User: What surface of the FeoA domain protein from Peptoniphilus does this minibinder cover?

Target sequence: MIIDRRNIMLSLLMAPIDKELKILKVKSNKLPTDSQAKHLNNLGFIEGSTLRVVSENNGNLIVNIKGARVAIGKDIASAFMVGELQ

Starting binder sequence: MEEFEELFKEFKEIFEEILKKISNLSDEEIDKELSEVKKEVKINSDLAPLFIQYIQLFFEKAKKFKKKYTEEEEKIYLDDFEDFIEENEKKKLQ

Expert: It covers a nonpolar stretch near the target's N-terminus, including Ile3, Ile8, Leu10, Leu13 and Met14, bordered by charged residues such as Arg5, Lys25, Lys27, Lys30, Glu56 and Lys74. Binder helices 3 and 4 supply most of the contacts. All structures and binding effects here are computed predictions rather than measurements. Each variant is compared with the parent sequence, the best design so far.

User: What do Leu57Met, Glu60Asp and Asp79Val do to the binder? Leu57 rests on target Leu10 and Glu60 pairs with target Arg5, both from helix 3, while Asp79 in helix 4 grazes target Lys30.

Expert: Predicted affinity decreases sharply. The variant has no reliable docked position, so its contacts cannot explain the loss or single out a mutation.

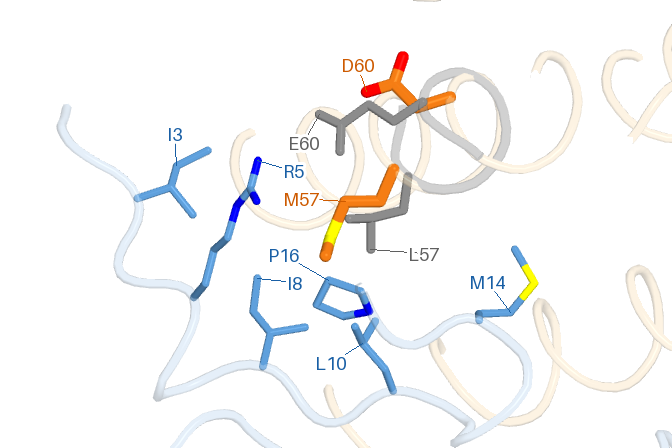
Leu57Met and Glu60Asp near target Arg5, Leu10 and Met14, with old side chains gray, new ones orange and target residues blue. These views use one predicted model apiece and draw its polar contacts as dashes; the text goes by what most predictions agree on, which may be fewer bonds.

User: And Leu57Gln, Lys61Gln and Phe65Val? Besides Leu57's contact, helix 3 has Lys61 salt-bridging target Glu56 and Phe65 lying against target Ile17 and Glu56.

Expert: The set is predicted to be harmless, ranking about level. Gln57 and Gln61 hydrogen-bond to the target backbone at Met14 and Leu13, respectively. Gln57 and binder Phe58 also pack against Met14, while Val65 only brushes Glu56. These gains may offset the lost contacts.

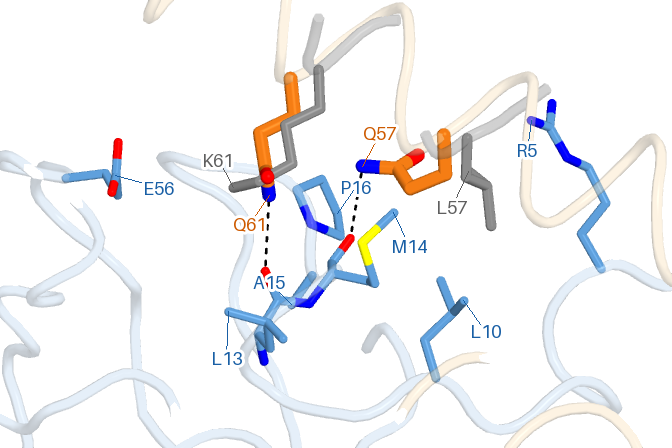
Leu57Gln and Lys61Gln near target Leu10, Leu13, Met14 and Glu56.

User: What about Lys61Glu with Asn88Asp? Lys61 pairs with target Glu56. Asn88, in helix 4, touches target Ile8 and Met9 and hydrogen-bonds to the Met9 backbone.

Expert: This variant ranks far lower, and its placement is uncertain. Glu61 might repel target Glu56, and aspartate lacks asparagine's hydrogen-bond donor, but either explanation is an inference.

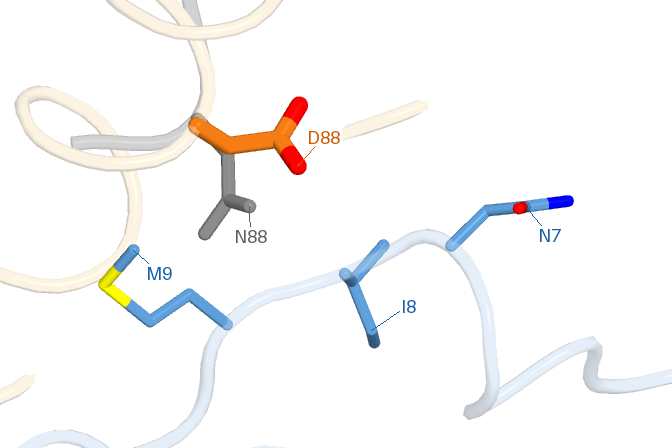
Asn88Asp laid onto the parent's pose, beside target Asn7, Ile8 and Met9.

User: How do Glu73Gln, Asp80Lys and Asp83Glu fare in helix 4? Glu73 pairs with target Lys74, Asp80 hydrogen-bonds to target Ser11 and touches Leu13, and Asp83 meets target Lys27 and salt-bridges Lys30.

Expert: They are computed to be strongly unfavorable, leaving no dependable complex. Removing two acids and adding a lysine plausibly suits this lysine-rich surface poorly.

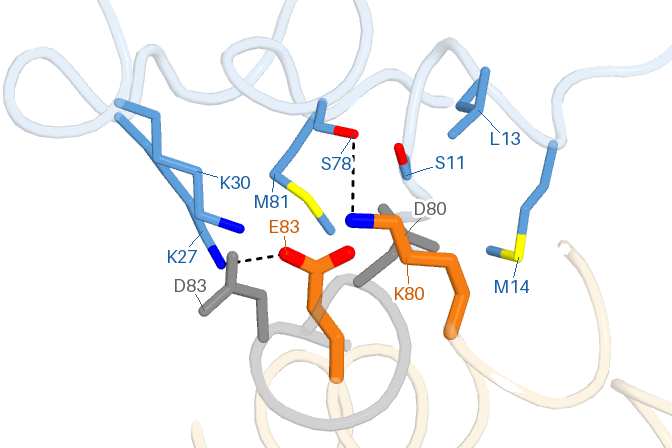
Asp80Lys and Asp83Glu near target Ser11, Leu13, Lys27 and Lys30.

User: Take Leu57Tyr, Glu60Tyr and Asp83Tyr, replacing residues that contact target Leu10, Arg5, and Lys27 and Lys30, respectively.

Expert: The variant underperforms badly in silico, with no trustworthy binding geometry. Bulky rings could crowd the interface, and tyrosine cannot form salt bridges, but the cause is unresolved.

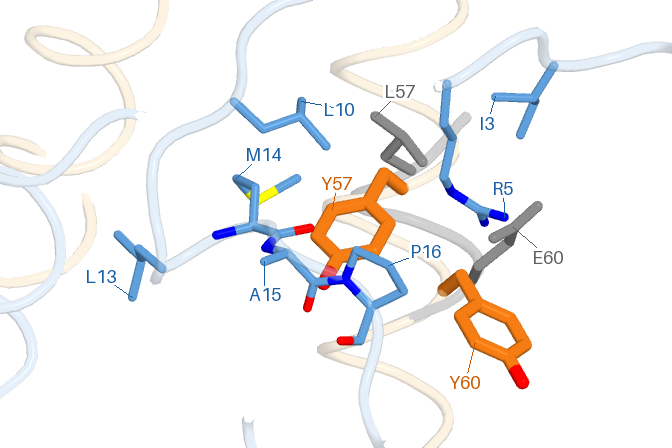
Leu57Tyr and Glu60Tyr laid onto the parent's pose, near target Arg5, Leu10 and Met14.

User: What of Glu60Tyr with Glu87Phe? Glu60 pairs with target Arg5. Glu87, in helix 4, salt-bridges target Lys25 and Lys27 and packs against Met81.

Expert: The pair is predicted to be harmful. Tyr60 finds no lasting partner, while Phe87 lies against target Lys27 and Met81. Nonpolar packing probably cannot repay the lost charge pairing, though the two mutations are not separated.

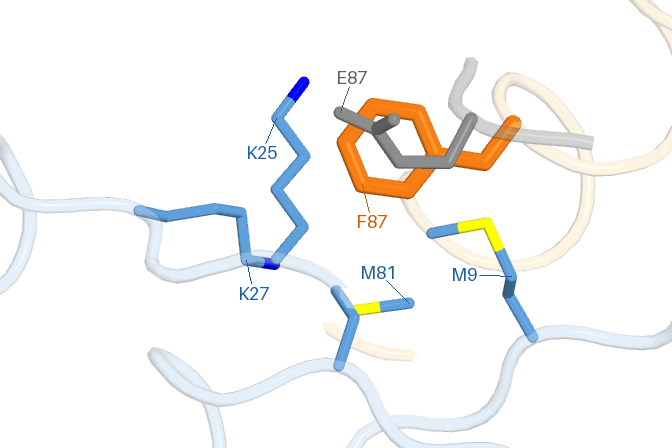
Glu87Phe among target Met9, Lys25, Lys27 and Met81.

User: And Lys67Arg with Asn88Asp? Lys67 sits in a binder loop near the like-charged target Lys74, and Asn88 bonds to the target's Met9 backbone.

Expert: Predicted affinity decreases. Arg67 pairs with target Glu56, but binder Lys61 loses that partner, and Arg67 remains near Lys74. Asp88 loses steady contact, and binder Asp83 and Glu87 shed some packing. Both variants containing Asp88 fall behind, suggesting that the amide matters.

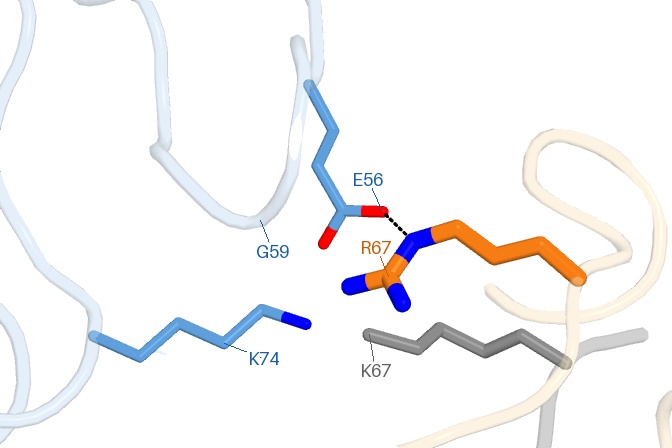
Lys67Arg near target Glu56, Gly59 and Lys74.

User: What happens with Phe65Val and Glu87Gln? Phe65 covers target Ile17 and Glu56, and Glu87 pairs with target Lys25 and Lys27.

Expert: The variant ranks lower. Val65 has no stable contact, and Gln87 merely skims target Met9, Lys25, Lys27 and Met81. Since Phe65Val was tolerated in another combination, the likelier cause is position 87, where glutamine keeps glutamate's size but not its charge.

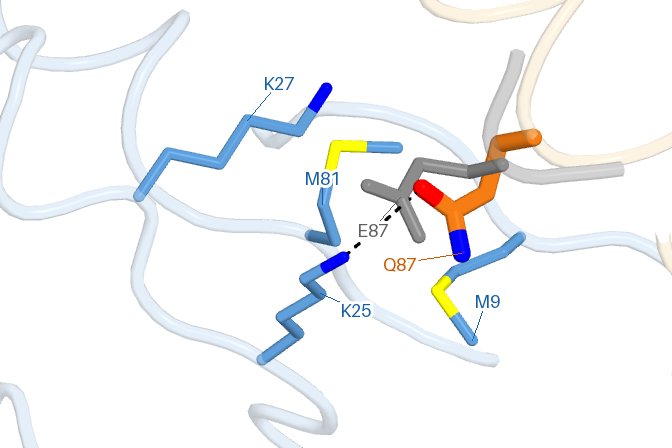
Glu87Gln beside target Met9, Lys25, Lys27 and Met81.

User: Consider Lys61Met, Asp83Glu and Asn88Trp. The old residues engage target Glu56, Lys27 and Lys30, and Ile8 and Met9, respectively.

Expert: Together they are predicted to be very harmful, and no convincing pose emerges. Tryptophan may be too large for Asn88's place against the target backbone, but the other mutations could also contribute.

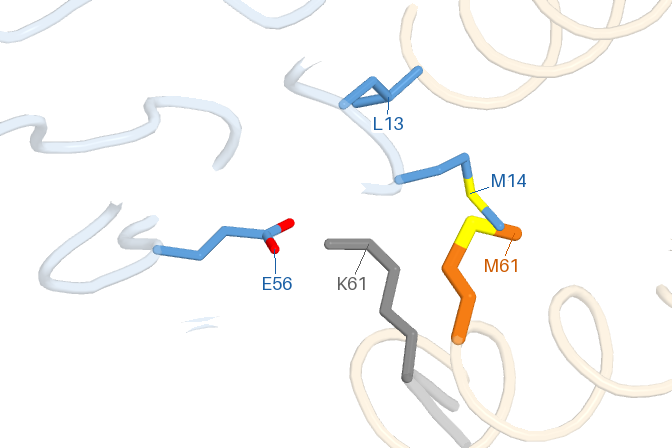
Lys61Met laid onto the parent's pose, near target Leu13, Met14 and Glu56.

User: How about Glu28Lys and Glu73Asp? Glu28, in helix 2, has no regular target contact, while Glu73 pairs with target Lys74.

Expert: Predicted affinity is essentially unchanged. Lys28 also stays out of the interface, and Asp73 keeps the salt bridge while packing against Lys74. Either acid seems able to reach that flexible lysine.

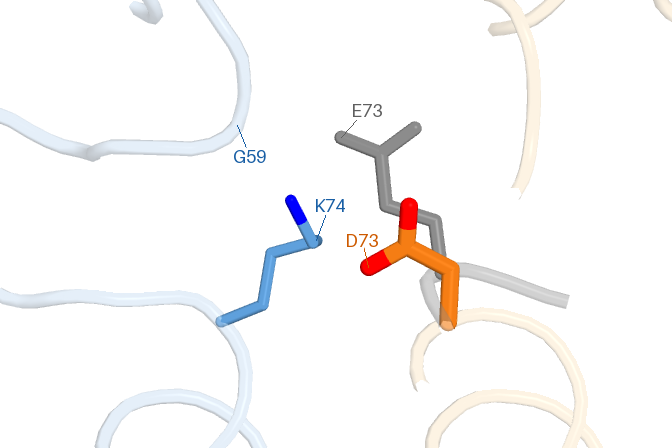
Glu73Asp beside target Gly59 and Lys74.

User: And Gln56Asn with Glu60Val? In helix 3, Gln56 touches target Ile3 and Glu60 salt-bridges target Arg5.

Expert: These are computed to be neutral. Neither new residue holds on to the target, so both old contacts appear dispensable. The Arg5 bridge alone is therefore unlikely to explain the earlier losses involving position 60.

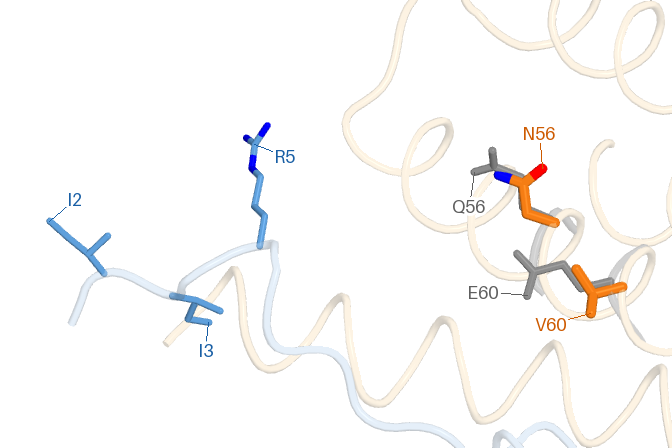
Gln56Asn and Glu60Val near target Ile2, Ile3 and Arg5.

User: What do Asp79Ser and Phe84Leu do? In helix 4, Asp79 grazes target Lys30, and Phe84 sits on target Ile8 and Leu10.

Expert: They underperform in silico. Ser79 still grazes Lys30, but Leu84 reaches only Leu10. Binder Asn88 loses its Ile8 packing and Met9 backbone bond, and Glu87 leaves target Met81. The large ring probably helps seat this part of the helix, although Phe84Leu is not tested alone.

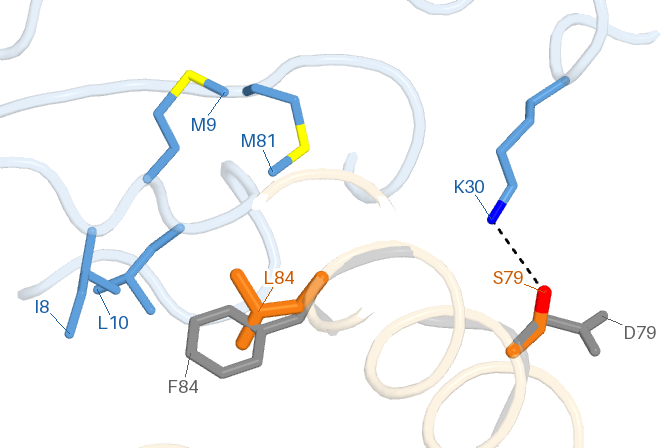
Phe84Leu and Asp79Ser near target Ile8, Leu10, Lys30 and Met81.

User: What about Gln53Glu, Gln56Lys and Leu93Lys? Gln53 and Gln56 in helix 3 touch target Ile8 and Ile3, respectively. Leu93, ending helix 4, has no steady partner.

Expert: The variant ranks about the same. Glu53 pairs with target Arg5 and touches Ile3, and binder Pro49 meets target Met1 and Ile3. Neither lysine engages. The new contacts may simply replace the old ones.

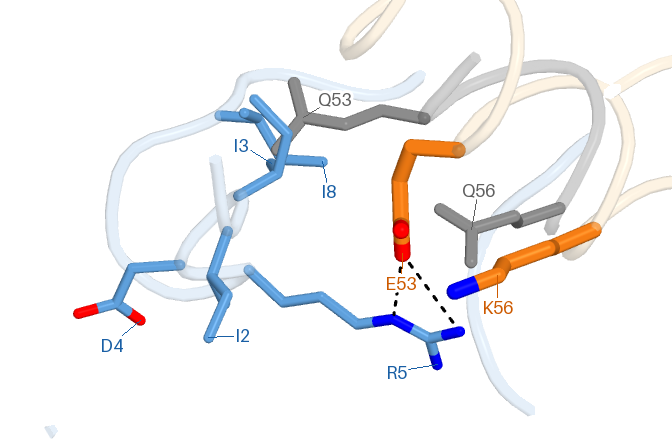
Gln53Glu and Gln56Lys near target Ile3, Arg5 and Ile8.

User: And Ile76Lys with Asn88Glu? Ile76, in helix 4, packs against target Lys74 and Asp75, while Asn88 holds target Ile8 and Met9.

Expert: Predicted affinity decreases steeply, and the binder cannot be placed with confidence. Lys76 might repel target Lys74, and position 88 again loses its amide. Their separate effects are unknown.

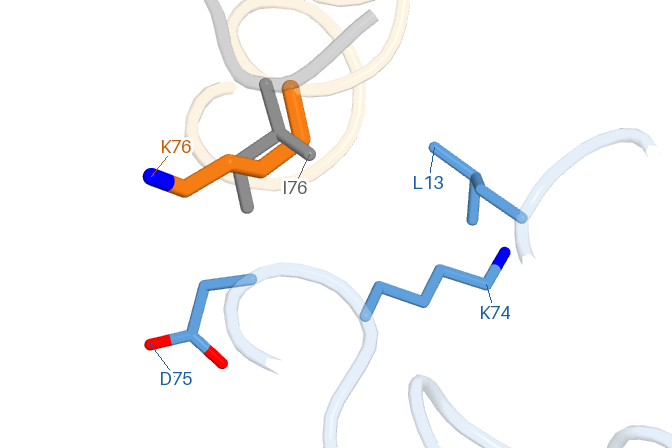
Ile76Lys near target Leu13, Lys74 and Asp75.

User: How do Gln53Ile, Leu57Gln and Phe65Gly fare? The old residues touch target Ile8, Leu10, and Ile17 and Glu56, respectively.

Expert: They are predicted to be harmless, with no clear gain. Ile53 keeps the Ile8 contact, and Gln57 again packs on target Met14 and bonds to its backbone. Binder Phe58 and Lys61 also reach Met14, perhaps compensating for Gly65, which makes no steady contact.

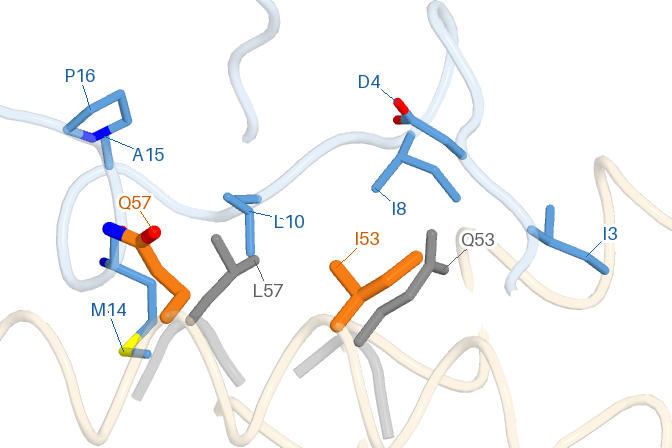
Leu57Gln and Gln53Ile near target Ile8, Leu10 and Met14.

User: What of Pro49Gln, Gln53Ile and Lys92Leu? Gln53 touches target Ile8, while Pro49 in helix 3 and Lys92 in helix 4 have no lasting target contacts.

Expert: This variant outperforms in silico and becomes the parent sequence, carrying all three mutations forward. Gln49 hydrogen-bonds to the target backbone at Met1 and Ile3. Gln49, Ile53, Leu92 and binder Leu50 gather around Ile3, while Ile53 packs against target Arg5 and binder Gln56 hydrogen-bonds to it. Enclosing the target's N-terminus probably helps, and glutamine offers hydrogen bonds that proline's side chain cannot. No mutation earns the credit alone.

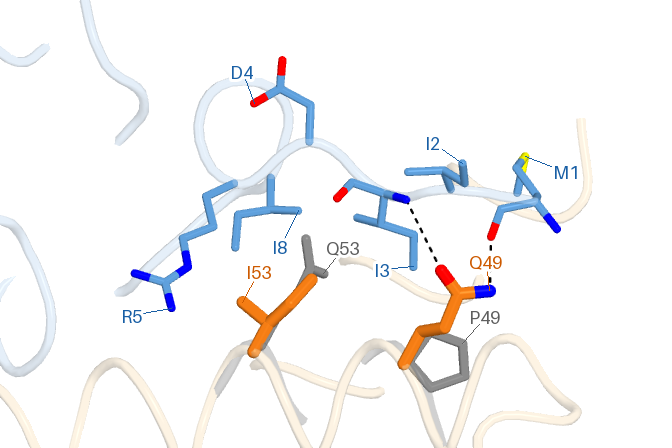
Gln53Ile and Pro49Gln near target Met1, Ile3, Arg5 and Ile8.

User: On that parent, what do Gln56Glu and Lys67Arg do? Gln56 now bonds to target Arg5, and Lys67 lies near target Lys74.

Expert: Predicted affinity holds about steady, so the parent sequence stays. The binder's Glu56 salt-bridges target Arg5, and Arg67 pairs with target Glu56 and touches Asn58. However, binder Ile76 and Tyr77 lose packing on target Asp75 and Lys74, respectively, which may cancel any benefit.

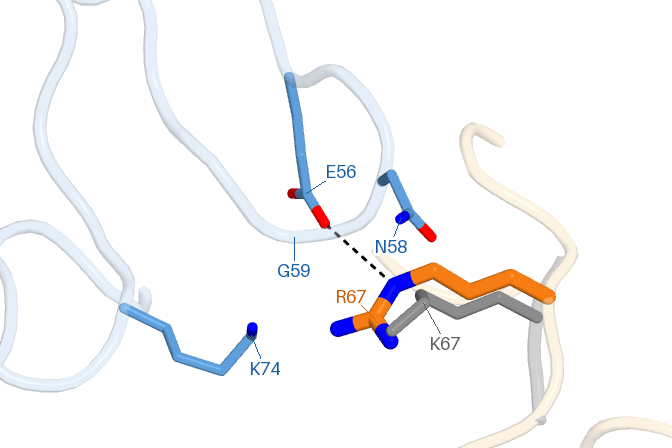
Lys67Arg near target Glu56, Asn58 and Lys74.

User: And Leu57Gln with Lys61Asn? Leu57 rests on target Leu10. In this parent, Lys61 pairs with target Glu56 and bonds to the target's Leu13 backbone.

Expert: The pair is computed to be favorable, and both mutations are kept. Gln57 packs against target Met14 and Pro16, while Asn61 hydrogen-bonds to the target's Ala15 backbone and touches Ile17. Binder Ile53, Phe58 and Lys64 gain packing on target Ile8, Met14 and Ile17, respectively, though Gln56 loses its Arg5 bond. The amides seem to let helix 3 fit this stretch more closely. Earlier variants with Gln57 only matched their parent, so the combination or background probably matters.

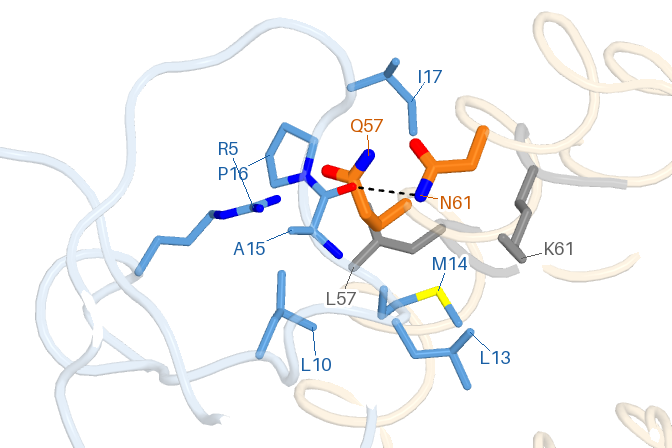
Lys61Asn and Leu57Gln near target Met14, Ala15, Pro16 and Ile17.

User: Which design is best overall?

Expert: That last variant, combining Pro49Gln, Gln53Ile, Leu57Gln, Lys61Asn and Lys92Leu. It ranks far higher than the starting design, with a confidently predicted interface.

Final binder sequence: MEEFEELFKEFKEIFEEILKKISNLSDEEIDKELSEVKKEVKINSDLAQLFIIYIQQFFENAKKFKKKYTEEEEKIYLDDFEDFIEENEKKLLQ

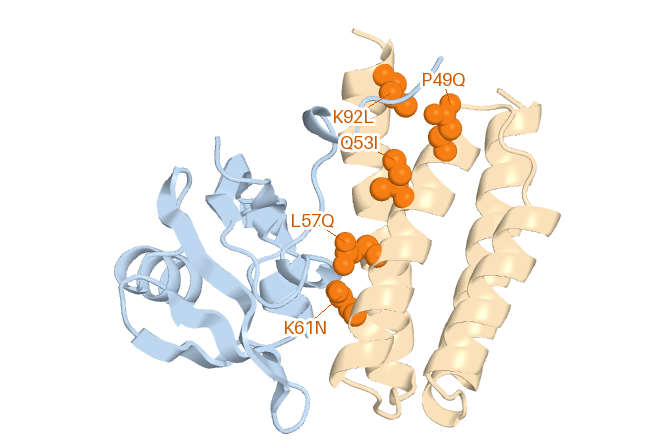
The final complex, with the target pale blue, the binder pale orange and the side chains that differ from the start as orange spheres.

User: So what does this target want from a binder?

Expert: The predictions favor nonpolar packing combined with amides that reach the target backbone. Around target Ile3, that means binder Leu50, Ile53 and Leu92, with Gln49 supplying hydrogen bonds. Along target Leu13 to Ile17, it means the rings of Tyr54, Phe58 and Tyr77, plus Gln57 and Asn61. At target Ile8 to Leu10, they favor the large Phe84 and the small amide Asn88.

They also favor acids facing the target's lysines: binder Glu87 at Lys25 and Lys27, Asp83 at Lys30, and either acid at position 73 for Lys74. Binder Asp80 bonds to target Ser11, and Ile76 packs beside target Lys74. Positions 56, 60 and 65 appear more forgiving.

Avoid replacing binder Asn88, neutralizing Glu87, shrinking Phe84 or putting lysine at 76 or 80. Every variant that does so ranks lower, as does every variant altering Asp83, though always alongside other mutations.